# Designing a minibinder against NirD

An arginine in a short helix sits amid the site examined here on NirD, the small subunit of a bacterial nitrite reductase. Around it lie strands and loops bearing both hydrophobic and charged side chains. Every complex described is a model, and every binding outcome a prediction drawn from it.

Target: MQFSQSIATTWITVCSLEDIIPNTGVCALVNDQQVAIFRVGQDQLYAIDNYDPFSKAYVLSRGIVGDRNGIPKVASPIYKQNFNLKTGECFDDSAVTIRTFAVQLIDNQVQIGLS

Starting binder: QIRFVDDEKNLKIIKKDLKEDPEKAKELYEEFKKEYDDLLSNDGKYISEQAKRFYFEIFKILEEVFEEWQ

A model of the two together, with the target as the first chain:
Amino acid sequence: MQFSQSIATTWITVCSLEDIIPNTGVCALVNDQQVAIFRVGQDQLYAIDNYDPFSKAYVLSRGIVGDRNGIPKVASPIYKQNFNLKTGECFDDSAVTIRTFAVQLIDNQVQIGLS
Amino acid sequence: QIRFVDDEKNLKIIKKDLKEDPEKAKELYEEFKKEYDDLLSNDGKYISEQAKRFYFEIFKILEEVFEEWQ
Repeated sequence: MQFSQSIATTWITVCSLEDIIPNTGVCALVNDQQVAIFRVGQDQLYAIDNYDPFSKAYVLSRGIVGDRNGIPKVASPIYKQNFNLKTGECFDDSAVTIRTFAVQLIDNQVQIGLS
Repeated sequence: QIRFVDDEKNLKIIKKDLKEDPEKAKELYEEFKKEYDDLLSNDGKYISEQAKRFYFEIFKILEEVFEEWQ
């Protein structure tokens, strides 16, 4: 029986794991959306909107990956706002949250999930 | 298949914003210079070539704005 399409996830392969240097990010264009994909350590992957609402530019994939008390984050390259990579919440402004995307690693391929 | 985003348009937006706020650009220049040197000191092992080019262009923008302000 087919799973209901109202919540179906479409997985799109965007690259291999080795295309992302550990502790850096890349940007993929997935169905006309710019998705910033971050590799933390060897195989922890996170995906967020590439749009930085503070600089009003699509630059988050160029940000500096780090952590805050073990929570993975990215600092925007210009104005340095920090985004929680798991939730999209801004550490520096609790009123700001950016979109996150489902991401998985299957057979060494990085896939982005869209619903 | 990764499709890398073209940074040229974003760099123009950033340059315009920084030229309109040179006090902020001056503060960022000091911080960014330290981070840029630290980021590259590990032979660039932990930064992609696209990010290196992006940071280099941002540094050039900040230098330009800072020098014009003086």

The 70-residue binder meets the target through its N-terminal loop and three helices. All mutations are in the binder. Each trial modifies the current lead and is compared with it; mutations carry forward only when a variant takes the lead.

## The N-terminal loop and the helices

Problem 1. What follows from changing arginine 3 to phenylalanine and isoleucine 14 to tryptophan?

Solution. Computed binding goes down. In the starting design, Arg3 rests on target Leu29, and Ile14 on target Ala57 and Ile78. Tryptophan may be too bulky there, but the variant cannot be placed reliably, so the cause is uncertain.

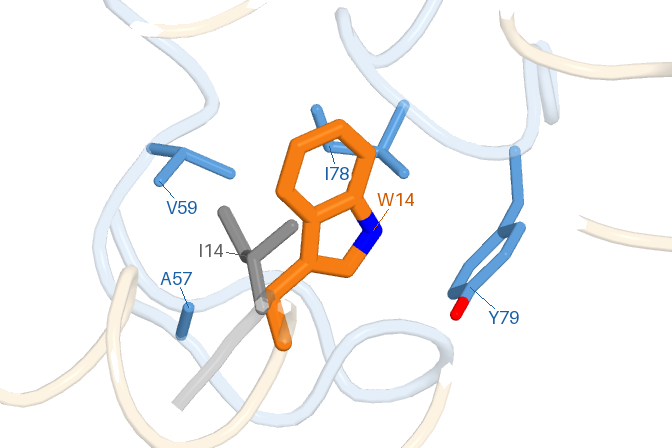
Isoleucine 14 to tryptophan, overlaid on the earlier pose near target Ala57 and Ile78, with the old side chain gray, the new orange and target residues blue. In every panel, a dashed line is a polar contact in that particular model; the discussion ignores those that don't recur across predictions.

Problem 2. How do arginine 3 to aspartate and glutamine 50 to lysine fare?

Solution. The modelled interaction gets much stronger, and this variant takes the lead. Position 3 leaves target Leu29 to touch Val26, hydrogen-bond with the Cys27 backbone and form a salt bridge with Arg62. Lys50 packs against that arginine, which glutamine only grazed. The binder's loop trades backbone bonds to target Val14 for bonds to Cys27, and this new pairing may underlie the gain.

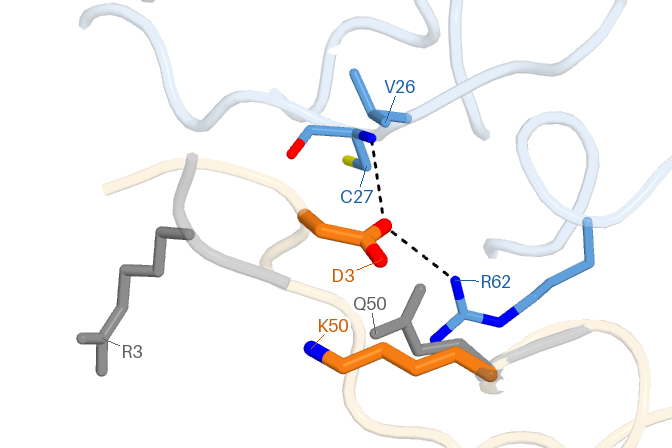
Arginine 3 to aspartate and glutamine 50 to lysine near target Val26, Cys27 and Arg62, with the old binder overlaid on the new pose.

Problem 3. What about isoleucine 14 to valine with isoleucine 61 to valine?

Solution. The pair scores below the current lead. Val14 still reaches target Ile78, and position 61 has no lasting target contact either way, so the contacts leave the drop unexplained.

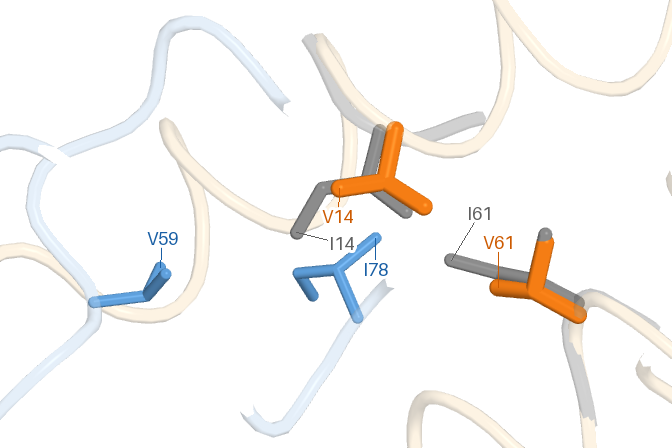
Isoleucine 14 to valine and isoleucine 61 to valine, with target Val59 and Ile78.

## Target Arg62 and the neighbouring surface

Problem 4. What happens with valine 5 to alanine, leucine 39 to tyrosine and alanine 51 to aspartate?

Solution. Computed binding goes up, and all three join the current lead. Asp51 forms a salt bridge with target Arg62 as Asp3 gives up its own. Tyr39 hydrogen-bonds to target Lys80, whereas leucine touched Ile64. Ala5 loses valine's packing on target Cys27 and Arg62. The new polar pairings, including binder Asp17 with target Lys56, plausibly outweigh that loss.

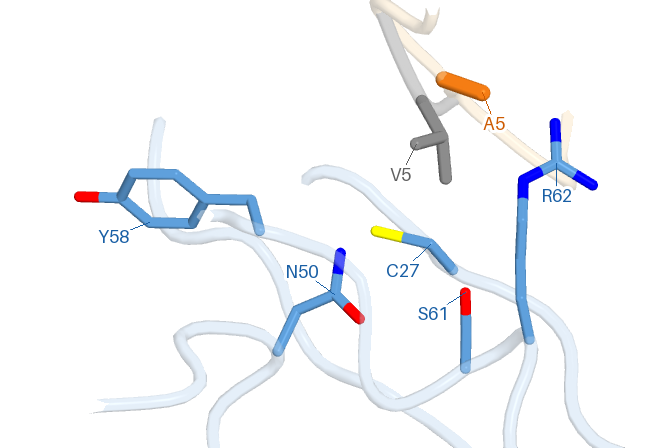
Valine 5 to alanine, near target Cys27 and Arg62.

Problem 5. How does the binder respond to serine 48 to threonine and aspartate 51 to arginine?

Solution. The modelled interaction gets weaker. Arg51 hydrogen-bonds to the target backbone from Ser61 to Gly63, but replaces a salt bridge to Arg62 with a like charge, a probable cost. Position 48 barely meets the target in either form.

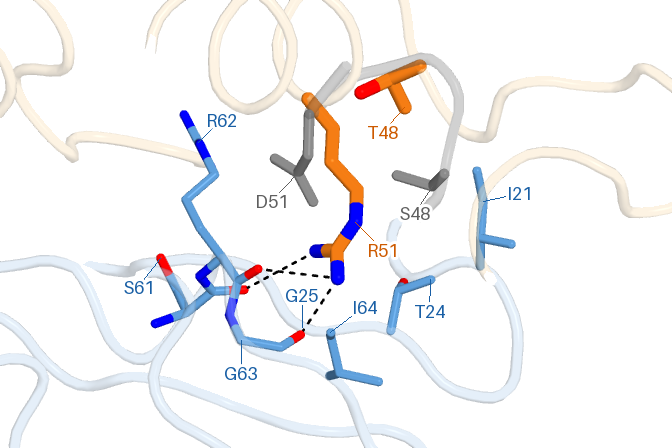
Aspartate 51 to arginine and serine 48 to threonine, with target Ile21, Ser61, Arg62 and Gly63.

Problem 6. What if isoleucine 14 to arginine accompanies serine 48 to threonine?

Solution. These are predicted to diminish binding sharply, and no dependable pose emerges. Thr48 allowed a pose in the previous trial, so suspicion falls on Arg14, which brings a charge to the nonpolar patch of target Ala57 and Ile78.

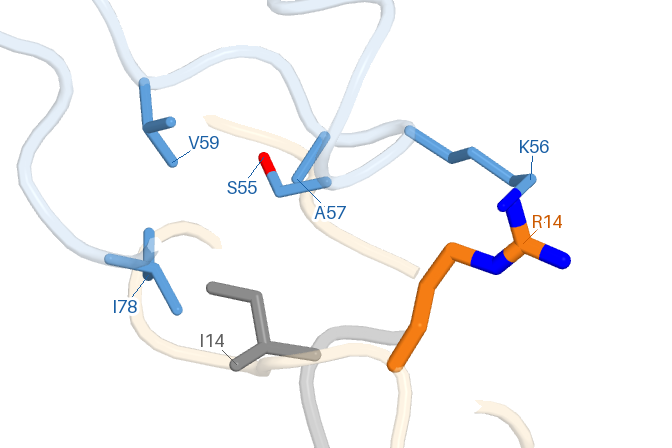
Isoleucine 14 to arginine, overlaid on the earlier pose near target Lys56, Ala57 and Ile78.

Problem 7. Where do aspartate 17 to alanine, leucine 18 to valine and aspartate 51 to tryptophan leave the design?

Solution. It scores far below the current lead. Ala17 loses the salt bridge to target Lys56 and a hydrogen bond to Tyr79, which the shorter Val18 also fails to hold. Trp51 lies against target Arg62 and Ile64 but offers no negative charge. Any of these losses could contribute.

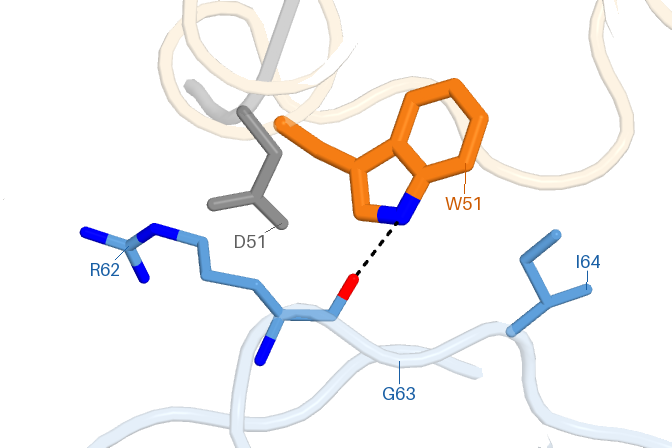
Aspartate 51 to tryptophan, beside target Arg62, Gly63 and Ile64.

## The side bearing target Lys56 and Tyr79

Problem 8. What is the effect of isoleucine 13 to leucine and isoleucine 14 to tyrosine?

Solution. Computed binding goes down steeply. Leu13 lets go of target Lys56, while Tyr14 keeps target Ile78 but exchanges Ala57 for Tyr79. Binder Asp17 also loses its salt bridge, suggesting that the large ring may disturb the seating of the first helix.

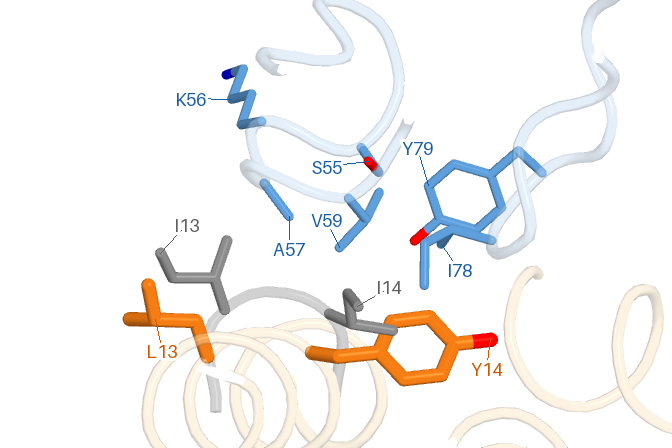
Isoleucine 14 to tyrosine and isoleucine 13 to leucine, near target Lys56, Ala57, Ile78 and Tyr79.

Problem 9. How do aspartate 17 to glutamate and leucine 40 to phenylalanine compare?

Solution. They are predicted to boost binding and pass into the current lead. Glu17 drops the hydrogen bond to target Tyr79 but keeps the Lys56 salt bridge and now also packs along that lysine, perhaps thanks to its extra methylene. Neither residue at position 40 steadily touches the target, though an indirect effect is possible.

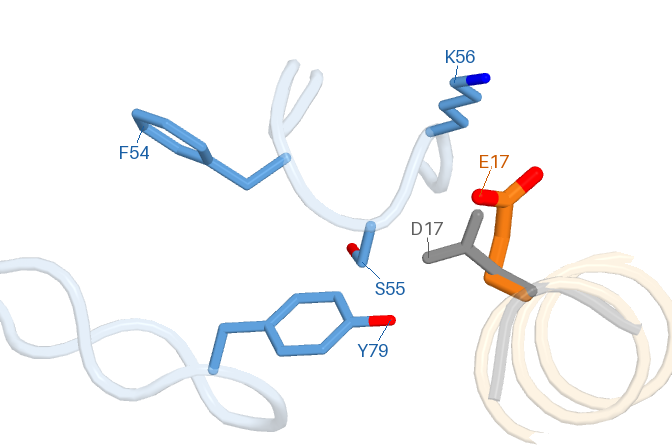
Aspartate 17 to glutamate, near target Lys56 and Tyr79.

Problem 10. What comes of lysine 24 to arginine and phenylalanine 32 to threonine?

Solution. The modelled interaction gets much weaker. Arg24 only brushes target Tyr79, where lysine packed. Thr32 gains a hydrogen bond to target Lys80, yet the lost phenylalanine, despite having no steady target contact in the current lead, may support the binder's fold.

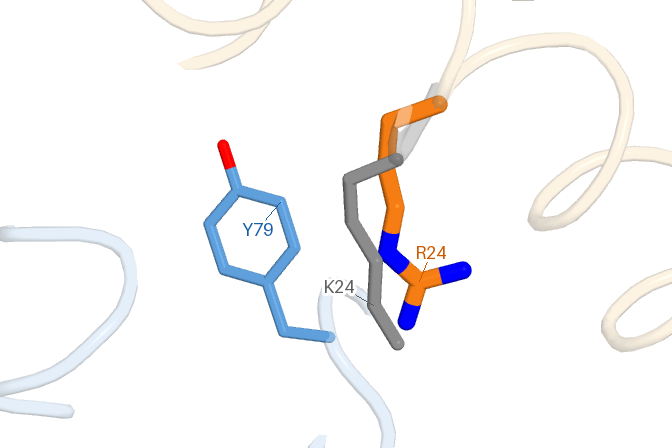
Lysine 24 to arginine, beside target Tyr79.

## The central contacts and their flanks

Problem 11. What results from isoleucine 2 to threonine, phenylalanine 54 to tyrosine and tyrosine 55 to phenylalanine?

Solution. Computed binding goes down sharply, and the pose moves. Thr2 abandons target Cys15, Val26 and Ala28, and Tyr54 loses target Val59 and Pro77. Phe55 lacks the hydroxyl to bond with the target's Arg62 backbone. Each mutation seems to mismatch the polarity of its surroundings.

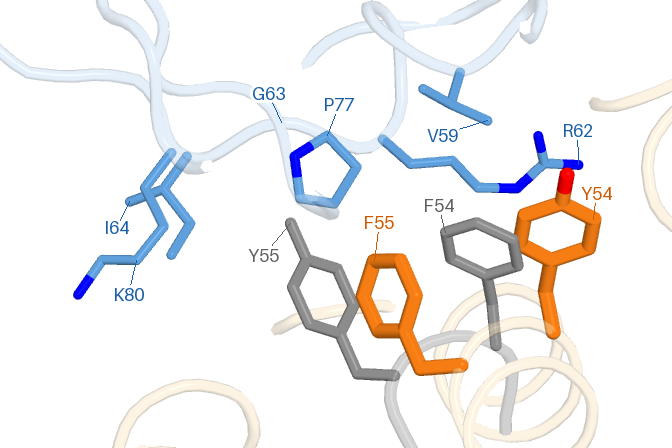
Tyrosine 55 to phenylalanine and phenylalanine 54 to tyrosine, near target Val59, Arg62 and Pro77.

Problem 12. And glutamate 17 to histidine with aspartate 51 to threonine?

Solution. This variant scores far below the current lead. His17 still touches target Lys56, and Thr51 target Arg62, but their salt bridges vanish. Packing apparently cannot replace charge pairing, even with binder Asp3 bridging to Arg62 again.

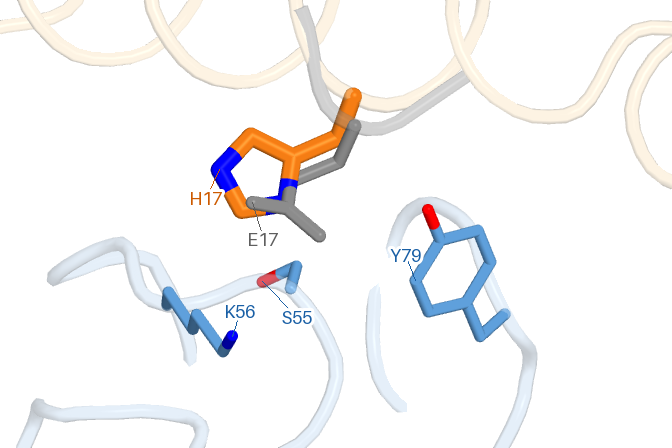
Glutamate 17 to histidine, near target Lys56 and Tyr79.

Problem 13. What do isoleucine 2 to valine, isoleucine 13 to valine and isoleucine 14 to valine do together?

Solution. Computed binding stays about level, and the current lead stands. Val2 retains only target Cys15, while Val13 picks up the target Ala57 contact that Val14 drops. Such compensation might explain why valine at 14 passes here but accompanied a decline in trial 3.

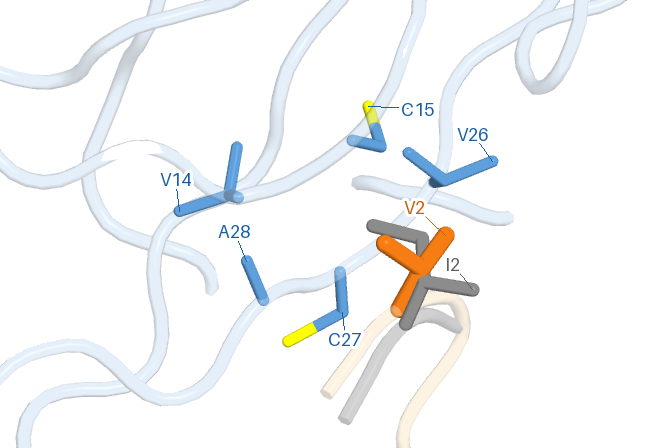
Isoleucine 2 to valine, near target Cys15, Val26 and Ala28.

Problem 14. How does the design take alanine 5 to tyrosine and aspartate 51 to serine?

Solution. The pair is predicted to diminish binding greatly. Tyr5 packs on target Arg62, which alanine barely reached, and Ser51 hydrogen-bonds to it. Neither seems to make up for the lost Asp51 salt bridge.

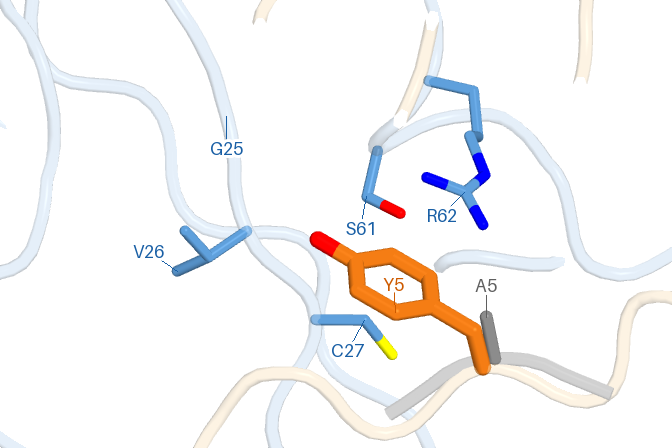
Alanine 5 to tyrosine, near target Cys27 and Arg62.

## The loops and their supporting helices

Problem 15. What happens with phenylalanine 32 to threonine and isoleucine 47 to glycine?

Solution. The modelled interaction gets far weaker. Thr32 again bonds to target Lys80, while Gly47 gives up packing on target Ile64 and may loosen its loop. Thr32 also featured in the steep drop of trial 10, so glycine need not be solely responsible.

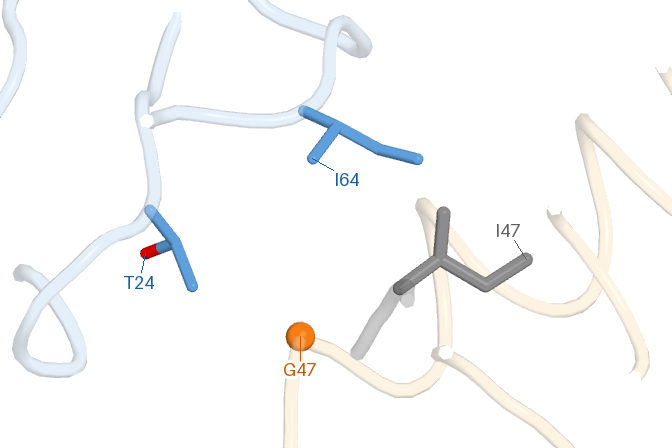
Isoleucine 47 to glycine, near target Thr24 and Ile64.

Problem 16. What about isoleucine 2 to leucine and serine 48 to leucine?

Solution. The variant scores below the current lead. Leu2 trades target Ala28 for the charged Asp19, possibly a poorer match. Leu48 packs on target Ile21 and Thr24, where serine made little contact, without producing a net gain.

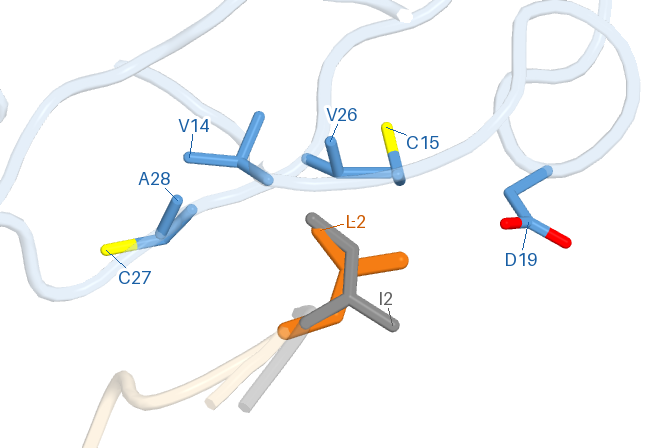
Isoleucine 2 to leucine, near target Cys15, Asp19, Val26 and Ala28.

Problem 17. How do isoleucine 2 to valine, serine 48 to methionine and isoleucine 58 to leucine fare?

Solution. Computed binding goes down a long way. Val2 loses target Ala28, Met48 settles on target Thr24, and Leu58 keeps target Ile78 but loses Pro77. Since Val2 was tolerated in trial 13, the other mutations are likelier causes.

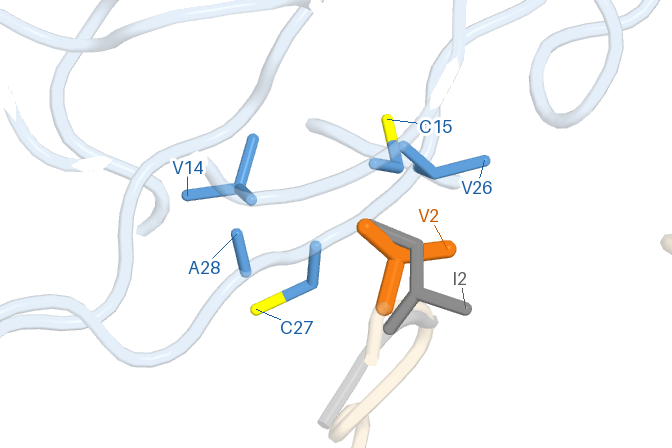
Isoleucine 2 to valine, with target Val14, Cys15, Val26 and Ala28.

## What the predictions favor

The best design comes from trial 9 and includes the mutations of trials 2 and 4. It scores far above the start, with a confidently modelled interface.

Final binder: QIDFADDEKNLKIIKKELKEDPEKAKELYEEFKKEYDDYFSNDGKYISEKDKRFYFEIFKILEEVFEEWQ

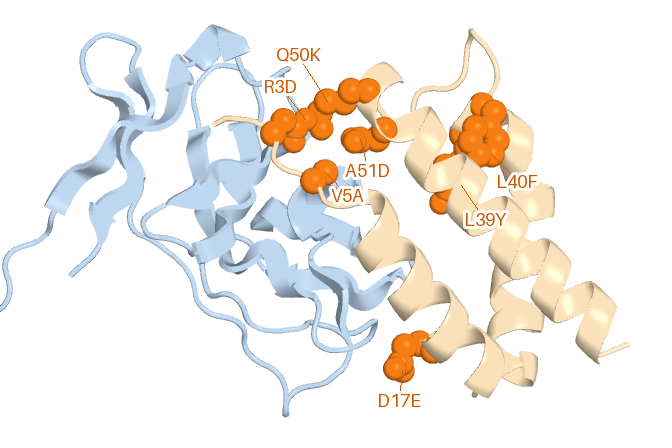
The final complex, with the target pale blue, the binder pale orange and side chains that differ from the start as orange spheres.

The predictions favor acids facing the target's positive charges: binder Asp7 and Asp51 at Arg62, and Glu17 at Lys56. They also favor binder Asp3 and Phe4 pairing with the target's Cys27 backbone, and tyrosines at 39 and 55 hydrogen-bonding to target Lys80 and the Arg62 backbone.

Hydrophobic contacts complete the interface. Binder positions 2, 13 and 14 suit compact branched side chains. Binder Phe54 and Ile58 cover target Val59, Pro77 and Ile78, while binder Leu18 and Lys24 rest on target Tyr79, and binder Ile47 on target Ile64.

Because mutations were always combined, individual preferences remain inferences. With that caution, the models argue against aromatic or charged residues at binder position 14, removing the acid at 17 or 51, swapping the aromatics at 54 and 55, replacing Phe32 with threonine, and enlarging Ser48.